Mutating a nanobody against Ribonuclease 3

The target is the RNase III domain of Ribonuclease 3 from Corynebacterium jeikeium.

Target sequence: DHAPLLEAWGVDLPDDLLRLALTHRSFANENGHLPNNERLEFLGDAVLGLAVAEQLYRQFPERAESDISKMRSGVVNMYALADVARRLGMGDYILLGRGEMLTGGKDKHSILADSVESMLGAIYLHHG

Starting nanobody binder, numbered sequentially: EVQLVESGGGLVQAGGSLRLSCVASGIDPDDFNGAWYRQPPGNERDWVATIILSMAVYADSVKGRFTVSRDNAKNTLYLQMNSLEPEDTATYYCWDTLNRIWGQGTLVTVSS

Modelled complex:
Amino acid sequence: DHAPLLEAWGVDLPDDLLRLALTHRSFANENGHLPNNERLEFLGDAVLGLAVAEQLYRQFPERAESDISKMRSGVVNMYALADVARRLGMGDYILLGRGEMLTGGKDKHSILADSVESMLGAIYLHHG
Amino acid sequence: EVQLVESGGGLVQAGGSLRLSCVASGIDPDDFNGAWYRQPPGNERDWVATIILSMAVYADSVKGRFTVSRDNAKNTLYLQMNSLEPEDTATYYCWDTLNRIWGQGTLVTVSS
């Protein structure tokens, strides 16, 4: 039941795309080499970078490139994205392989941050 | 204490425009990611638009006519509504995605 997660994000997504966005490679590998969220993460990284860069460009026209580059890094860093993931309650929805679960994968900064990016990729593909 | 207060609703003729505001208090401006929903009379609350991590997305029914934006200095989420139609009549609600709170709503009535 993914309705609470979609409400937290404030968007709508088809079930198949949402599940793909939540499928970590450890789960996919243990379950017949299913597609995983890495390609969505790749797309979402680009989408996030563009959106943040455009916002900073427009909001801070007097700032040098070096300043806005540092500001962008503050938004797109792993720890900031992991915090967003935790606030959105994503950890319980990410599909993880057994080994990854046993090492606390639901709470790992990298897995949480990557899942935010994969969700943004999915949202971009569906709503564009 | 976190609160969202919507304003800007009212009566407008079809084809007109309105700008809704959602002022947040008790929320760090960097934490304010928001969405607009609307509830037509006698119906369920429908998603309208979302801005999260600077990315704006829209429901198909409003794409091209509505624009969501955020002013971090004022801790305010906006919904610019153009080319309004009678079908846009609803109570519009602001939703804070990260703190998971609703505002009280602002009524928009579009007359033919």
């Amino acid at each position: 039941d993914h309705a609470p997660l979609l409400e937290a994000w404030g968007v709508d997504l088809p079930d198949d795309l949402l599940r793909l966005a939540l499928t970590h490679r450890s789960f996919a590998n243990e379950n017949g080499h299913l597609p995983n969220n890495e390609r969505l993460e790749f797309l979402g990284d680009a989408v996030l970078g563009l959106a943040v860069a455009e916002q900073l460009y427009r909001q801070f026209p007097e700032r040098a490139e070096s300043d806005i580059s540092k500001m962008r890094s503050g938004v797109v860093n792993m720890y900031a994205l992991a915090d967003v993931a935790r606030r959105l309650g994503m950890g319980d929805y990410i599909l993880l392989g057994r080994g990854e679960m046993l090492t606390g994968g639901k709470d790992k900064h990298s897995i949480l941050a990557d899942s935010v990016e994969s969700m943004l990729g999915a949202i971009y593909l569906h709503h564009g | 204490e976190v609160q969202l207060v919507e304003s800007g609703g009212g009566l407008v003729q079809a084809g007109g425009s309105l700008r809704l505001s959602c002022v947040a208090s008790g929320i760090d401006p960097d934490d304010f990611n928001g969405a607009w929903y609307r509830q037509p009379p006698g119906n369920e609350r429908d998603w309208v638009a979302t801005i999260i991590l600077s990315m704006a997305v829209y429901a198909d029914s409003v794409k091209g006519r509505f624009t969501v934006s955020r002013d971090n200095a004022k801790n305010t989420l906006y919904l610019q509504m153009n080319s309004l139609e009678p079908e846009d009549t609803a109570t519009y609600y602001c939703w804070d995605t990260l703190n998971r709170i609703w505002g009280q709503g602002t009524l928009v009535t579009v007359s033919s």

All structures and binding effects here are predicted, and none is measured.

Q: How does a binder carrying D31→L and T97→A compare with the starting design in predicted affinity?

A: It falls short, with no reliable pose. In CDR1, D31 forms a salt bridge with target R87 that leucine cannot make, while T97 in CDR3 only grazes target A8, W9, G10 and L88. Losing the charge may matter, but the mutations are not tested separately.

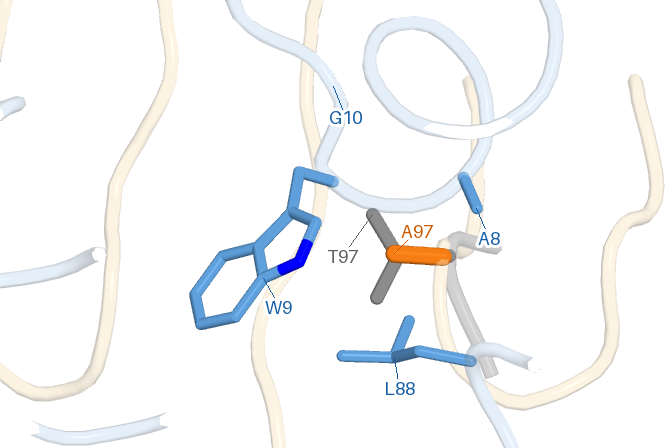
T97→A near target A8, W9, G10 and L88, with the old side chain gray, the new one orange and target residues blue. In every panel, a dashed line is a polar contact in that particular model; the text counts only contacts that most of the models share.

Q: Imagine the current lead, still the starting design, with L53→Y and T97→A. How would its affinity compare?

A: Predicted affinity is much lower. L53 in CDR2 rests against target L48, but the variant finds no dependable placement, so we cannot tell how the larger ring fits.

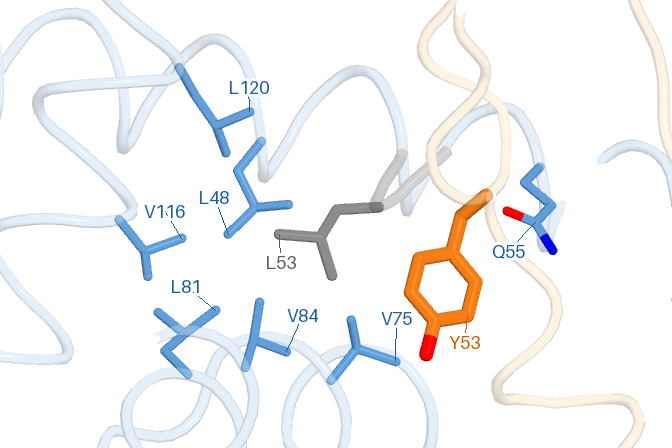
L53→Y overlaid on the earlier pose, near target L48, Q55 and V75.

Q: Is binding impaired by N33→S with V57→L?

A: Yes, severely, in the prediction, and the pose becomes uncertain. N33 in CDR1 has no stable target contact, whereas V57 in CDR2 packs against target I123 and H127. Leucine may be too long for that spot.

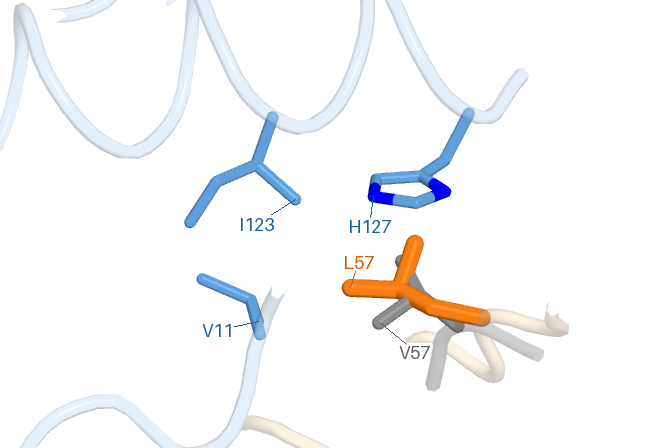
V57→L near target V11, I123 and H127.

Q: Do P29→L and V57→L strengthen or weaken the complex?

A: They weaken the modelled complex greatly, leaving no clear pose. P29 in CDR1 has no lasting target contact. Another loss involving V57→L casts suspicion on it, though removing proline could also loosen CDR1.

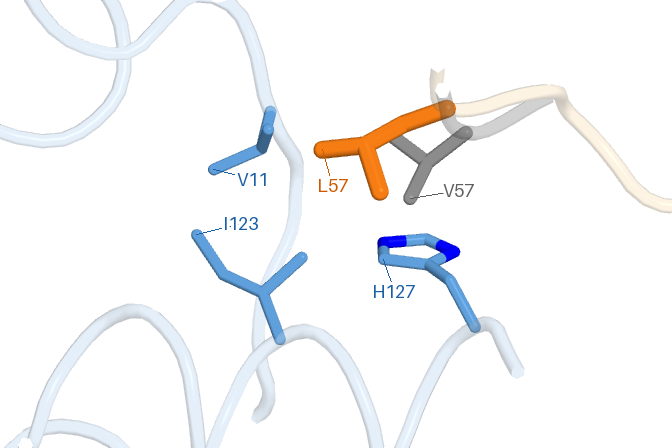
V57→L beside target V11, I123 and H127.

Q: How does the T50→F, W95→Y variant compare with the current lead?

A: Its predicted affinity falls far short, and its placement is unresolved. T50 in CDR2 hydrogen-bonds to the backbone of target G10 and packs against G10 and V11. W95 in CDR3 bonds to the backbone of target E7. Phenylalanine lacks threonine's hydroxyl and tyrosine repositions the donor group, so both bonds may suffer.

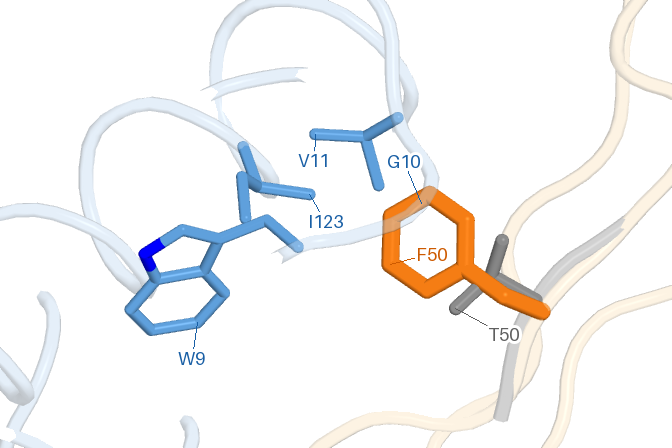
T50→F overlaid on the earlier pose, near target W9, G10 and V11.

Q: Suppose the changes are G34→N and T97→A. What happens to affinity?

A: It is predicted to drop sharply, with no trustworthy pose. G34 in CDR1 has no regular target contact and T97 only a glancing one, so contacts do not explain the loss.

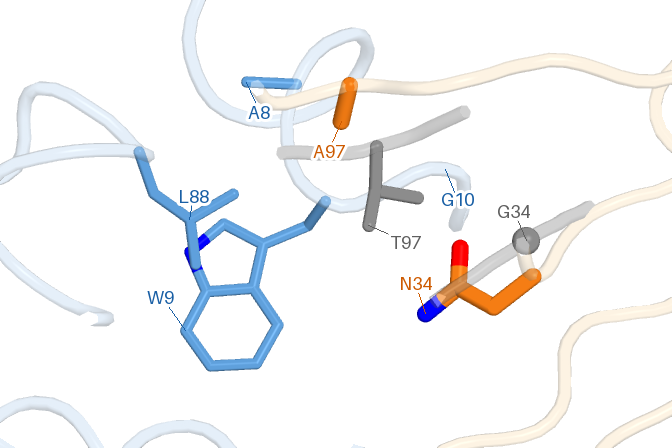
T97→A and G34→N overlaid on the earlier pose, near target A8, W9, G10 and L88.

Q: Is binding impaired by L98→E and R100→K?

A: Yes, predicted binding suffers and the pose is uncertain. In CDR3, L98 packs against target R87 and L88, and R100 hydrogen-bonds to their backbones. Glutamate puts charge on a greasy contact, and lysine lacks arginine's branched array of donors. Either could contribute.

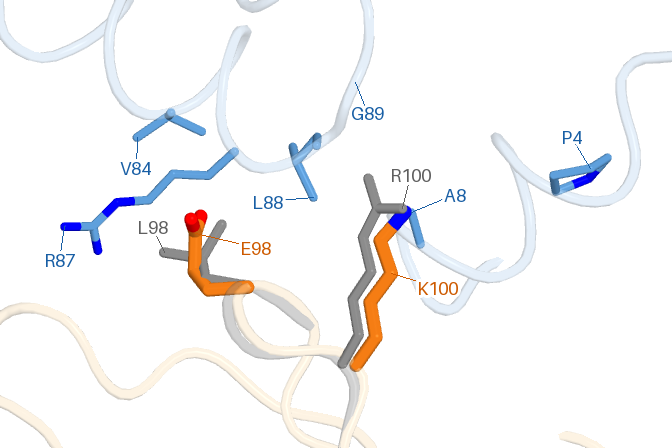
R100→K and L98→E overlaid on the earlier pose, near target V84, R87 and L88.

Q: Do D30→S and G34→N strengthen or weaken the complex?

A: They strengthen it in the model, and this variant becomes the current lead. Neither CDR1 position touches the target steadily before or after. However, binder F32 gains packing against target L88, and binder N33 bonds to the backbone of target A8. Binder M55 loses target I123, and R100 loses its bond to target L88. The pair may act indirectly by reshaping CDR1.

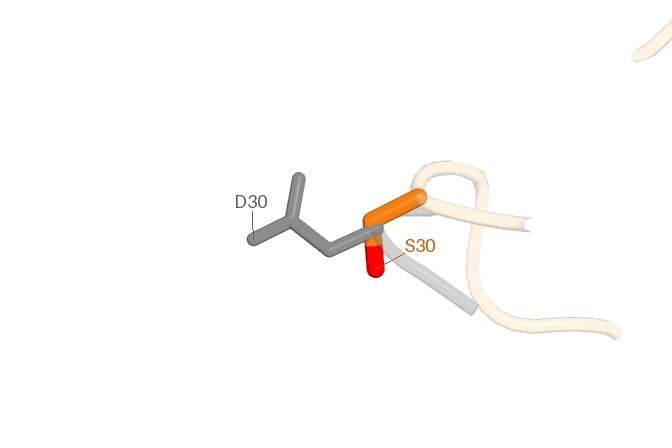
D30→S, with no target residue close enough to draw.

Q: How does the L53→Q, S54→D variant compare with this lead?

A: It is predicted to bind far less well, without a settled pose. Binder L53 now packs against target A51 and Q55, while S54 hydrogen-bonds to target E54 and the A51 backbone. Aspartate could repel E54, and glutamine gives up hydrophobic surface.

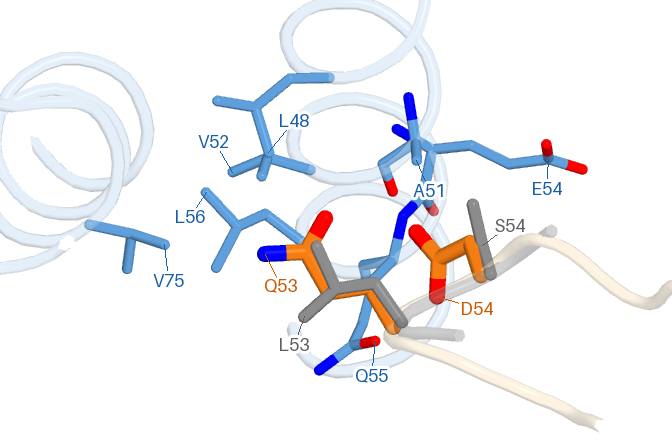
S54→D and L53→Q overlaid on the earlier pose, near target A51, E54 and Q55.

Q: Imagine instead F32→L with S54→D. How would affinity compare?

A: Computed affinity is much lower, and the placement is doubtful. Binder F32 packs against target W9, V84 and L88, a hydrophobic patch that leucine may fill less well. Repulsion between the new aspartate and target E54 is again plausible.

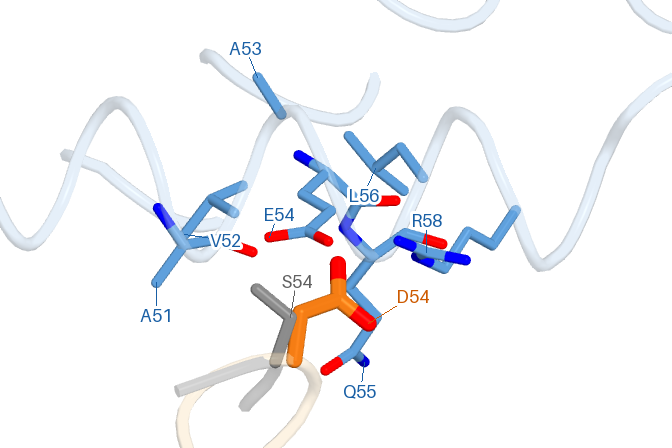
S54→D overlaid on the earlier pose, near target A51, E54 and Q55.

Q: Is binding impaired by F32→M and T97→N?

A: Yes, heavily, by prediction, and no firm pose emerges. Flexible methionine replaces the ring lying against target W9, V84 and L88. In this lead, binder T97 packs against target A8 and bonds to its backbone, and the larger asparagine may crowd that site.

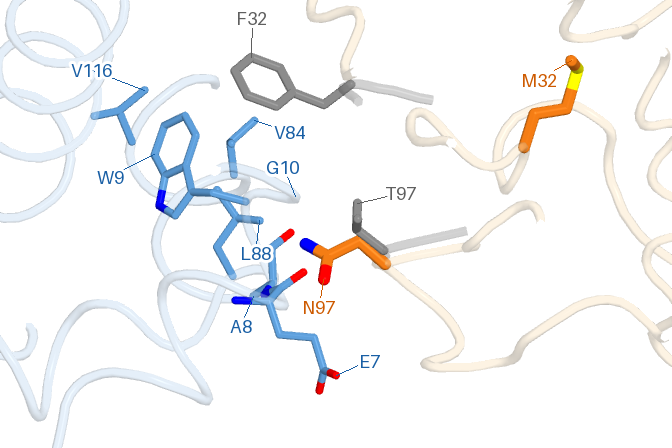
T97→N and F32→M overlaid on the earlier pose, near target A8, W9, V84 and L88.

Q: Do T97→I and L98→P strengthen or weaken the complex?

A: They are predicted to weaken it greatly. I97 still touches target A8 but loses the hydrogen bond, and P98 gives up leucine's packing against target R87 and L88. Binder F32 loses target W9 and L88, and N33 loses its bond to target A8. Gains elsewhere, including binder D31's salt bridge with target R87, apparently cannot compensate.

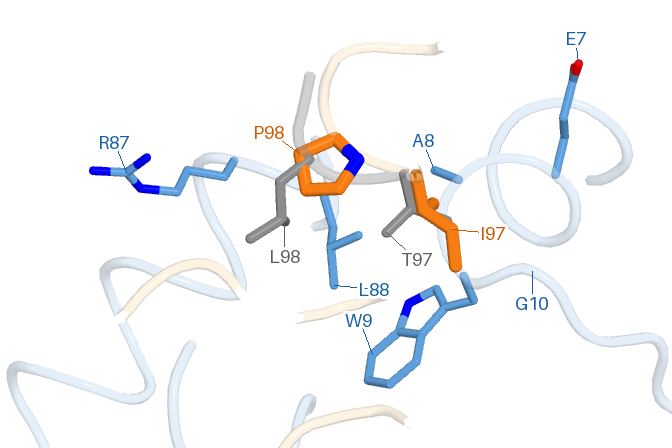
T97→I and L98→P near target A8, R87 and L88.

Q: How does the F32→Y, T97→I variant compare with the current lead?

A: It trails far behind in predicted affinity and has no reliable pose. Tyrosine adds a hydroxyl to the ring facing hydrophobic target W9, V84 and L88, while isoleucine removes one beside target A8. Either may be unwelcome.

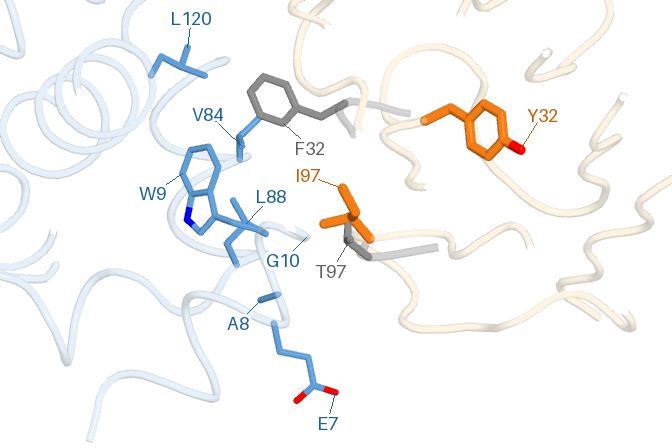
T97→I and F32→Y near target A8, W9, V84 and L88.

Q: Imagine the current lead with L53→Y and M55→L. How would its affinity compare?

A: Predicted affinity is much higher, and both CDR2 mutations are kept. Where L53 meets target A51 and Q55, Y53 also reaches L48, V52 and V75. M55 packs against target V47, whereas L55 only brushes V47, A51 and Y124. Binder F32 gains target V116, Y37 gains target G10, and S54 adds a backbone-to-backbone bond with target A51, although N33 loses its bond to target A8. The ring's broader packing plausibly helps, but L53→Y fares badly in round 2, so context seems important.

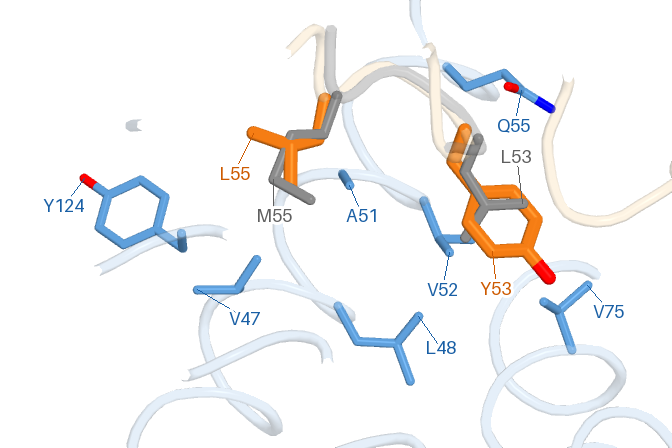
L53→Y and M55→L near target V47, L48, A51, V52, Q55 and V75.

Q: Is binding impaired by Y53→F and L55→M?

A: Yes, modelled binding is badly impaired. F53 keeps target L48 and gains L120, but leaves A51, V52, Q55 and V75. M55 packs against target V47 and Y124. Tyrosine's hydroxyl may help orient the ring, or leucine may help seat the loop.

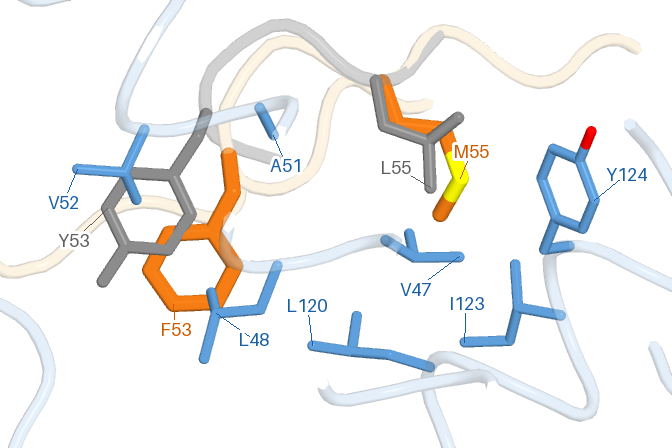
Y53→F and L55→M near target V47, L48, L120 and Y124.

Q: Do N33→T and S54→G strengthen or weaken the complex?

A: They weaken it greatly in the prediction. In this lead, binder N33 bonds to the backbone of target W9, but T33 merely packs against W9. G54 trades serine's bonds to target A51 and E54 for a backbone bond to Q55, and binder Y53 loses target A51. The lost hydrogen bonds are a likely cost.

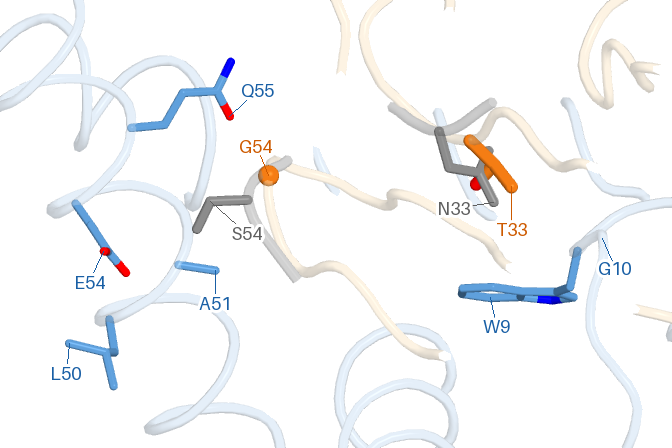
S54→G and N33→T near target W9, A51, E54 and Q55.

Q: How does the D31→A, L98→Q variant compare with the current lead?

A: Its computed affinity is far lower, and its pose is uncertain. Binder D31 no longer holds a steady target contact, while L98 packs against target R87 and L88. Polar glutamine is therefore the more obvious suspect, though an effect on CDR1 remains possible.

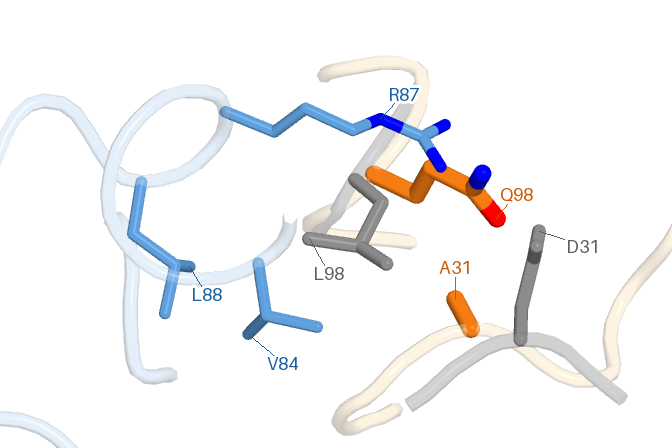
L98→Q and D31→A overlaid on the earlier pose, near target V84, R87 and L88.

Q: Imagine the current lead with N33→S and T97→A. How would its affinity compare?

A: Predicted affinity is higher, and both mutations are kept. S33 preserves the bond to the target W9 backbone. T97 packs against target A8 and W9, whereas A97 only skims them and L88. Binder R100 gains packing against target L88, while F32 loses target V116 and K63 loses a bond to target H127. Smaller side chains may let the loops settle, though both mutations appear in earlier losing pairs.

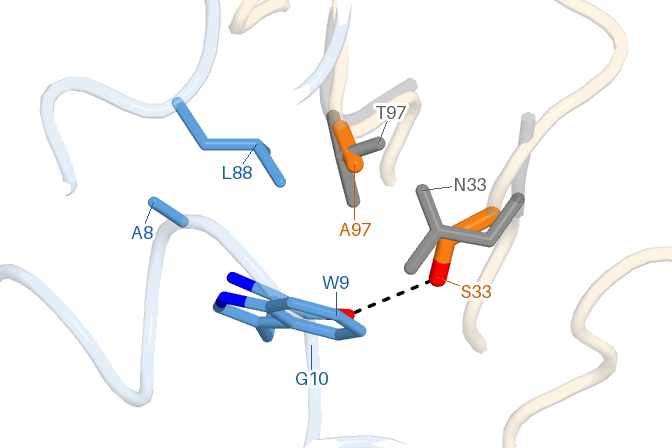
T97→A and N33→S near target A8, W9, G10 and L88.

The best design carries D30→S, N33→S, G34→N, L53→Y, M55→L and T97→A. It is predicted to bind far better than the start, with a confidently modelled interface.

Final sequence: EVQLVESGGGLVQAGGSLRLSCVASGIDPSDFSNAWYRQPPGNERDWVATIIYSLAVYADSVKGRFTVSRDNAKNTLYLQMNSLEPEDTATYYCWDALNRIWGQGTLVTVSS

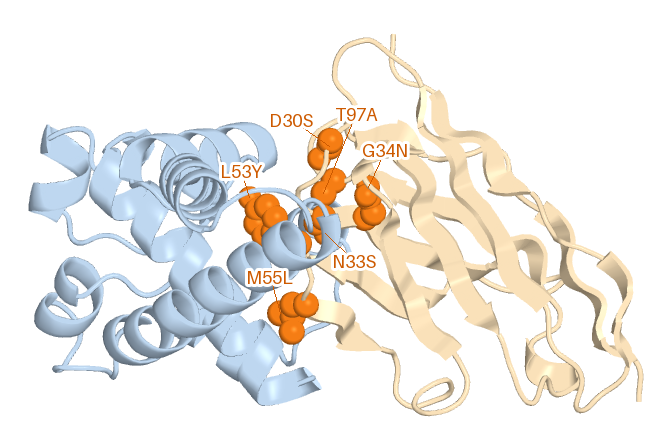
The final complex, with the target pale blue, the binder pale orange and side chains that differ from the start as orange spheres.

The predictions favor a binder that combines hydrophobic packing with hydrogen bonds to the target's backbone. For packing, they favor F32 against target W9, V84 and L88, L98 against target V84, R87 and L88, and compact V57 against target I123 and H127. Y53, accompanied by L55, covers the target surface around L48, A51, V52, Q55 and V75.

For hydrogen bonds, they favor small hydroxyl side chains: S33 at target W9, T50 at target G10, and S54 at target A51 and E54. Larger donors serve elsewhere, with W47 at target G10, W95 at target E7, and R100 at target R87 and L88.

They disfavor replacing binder F32, aspartate or glycine at 54, leucine at 57, anything larger than threonine at 97, and polar residues or proline at 98. Because every round pairs its mutations, these preferences are inferences, and a substitution that loses in one setting can belong to a predicted gain in another.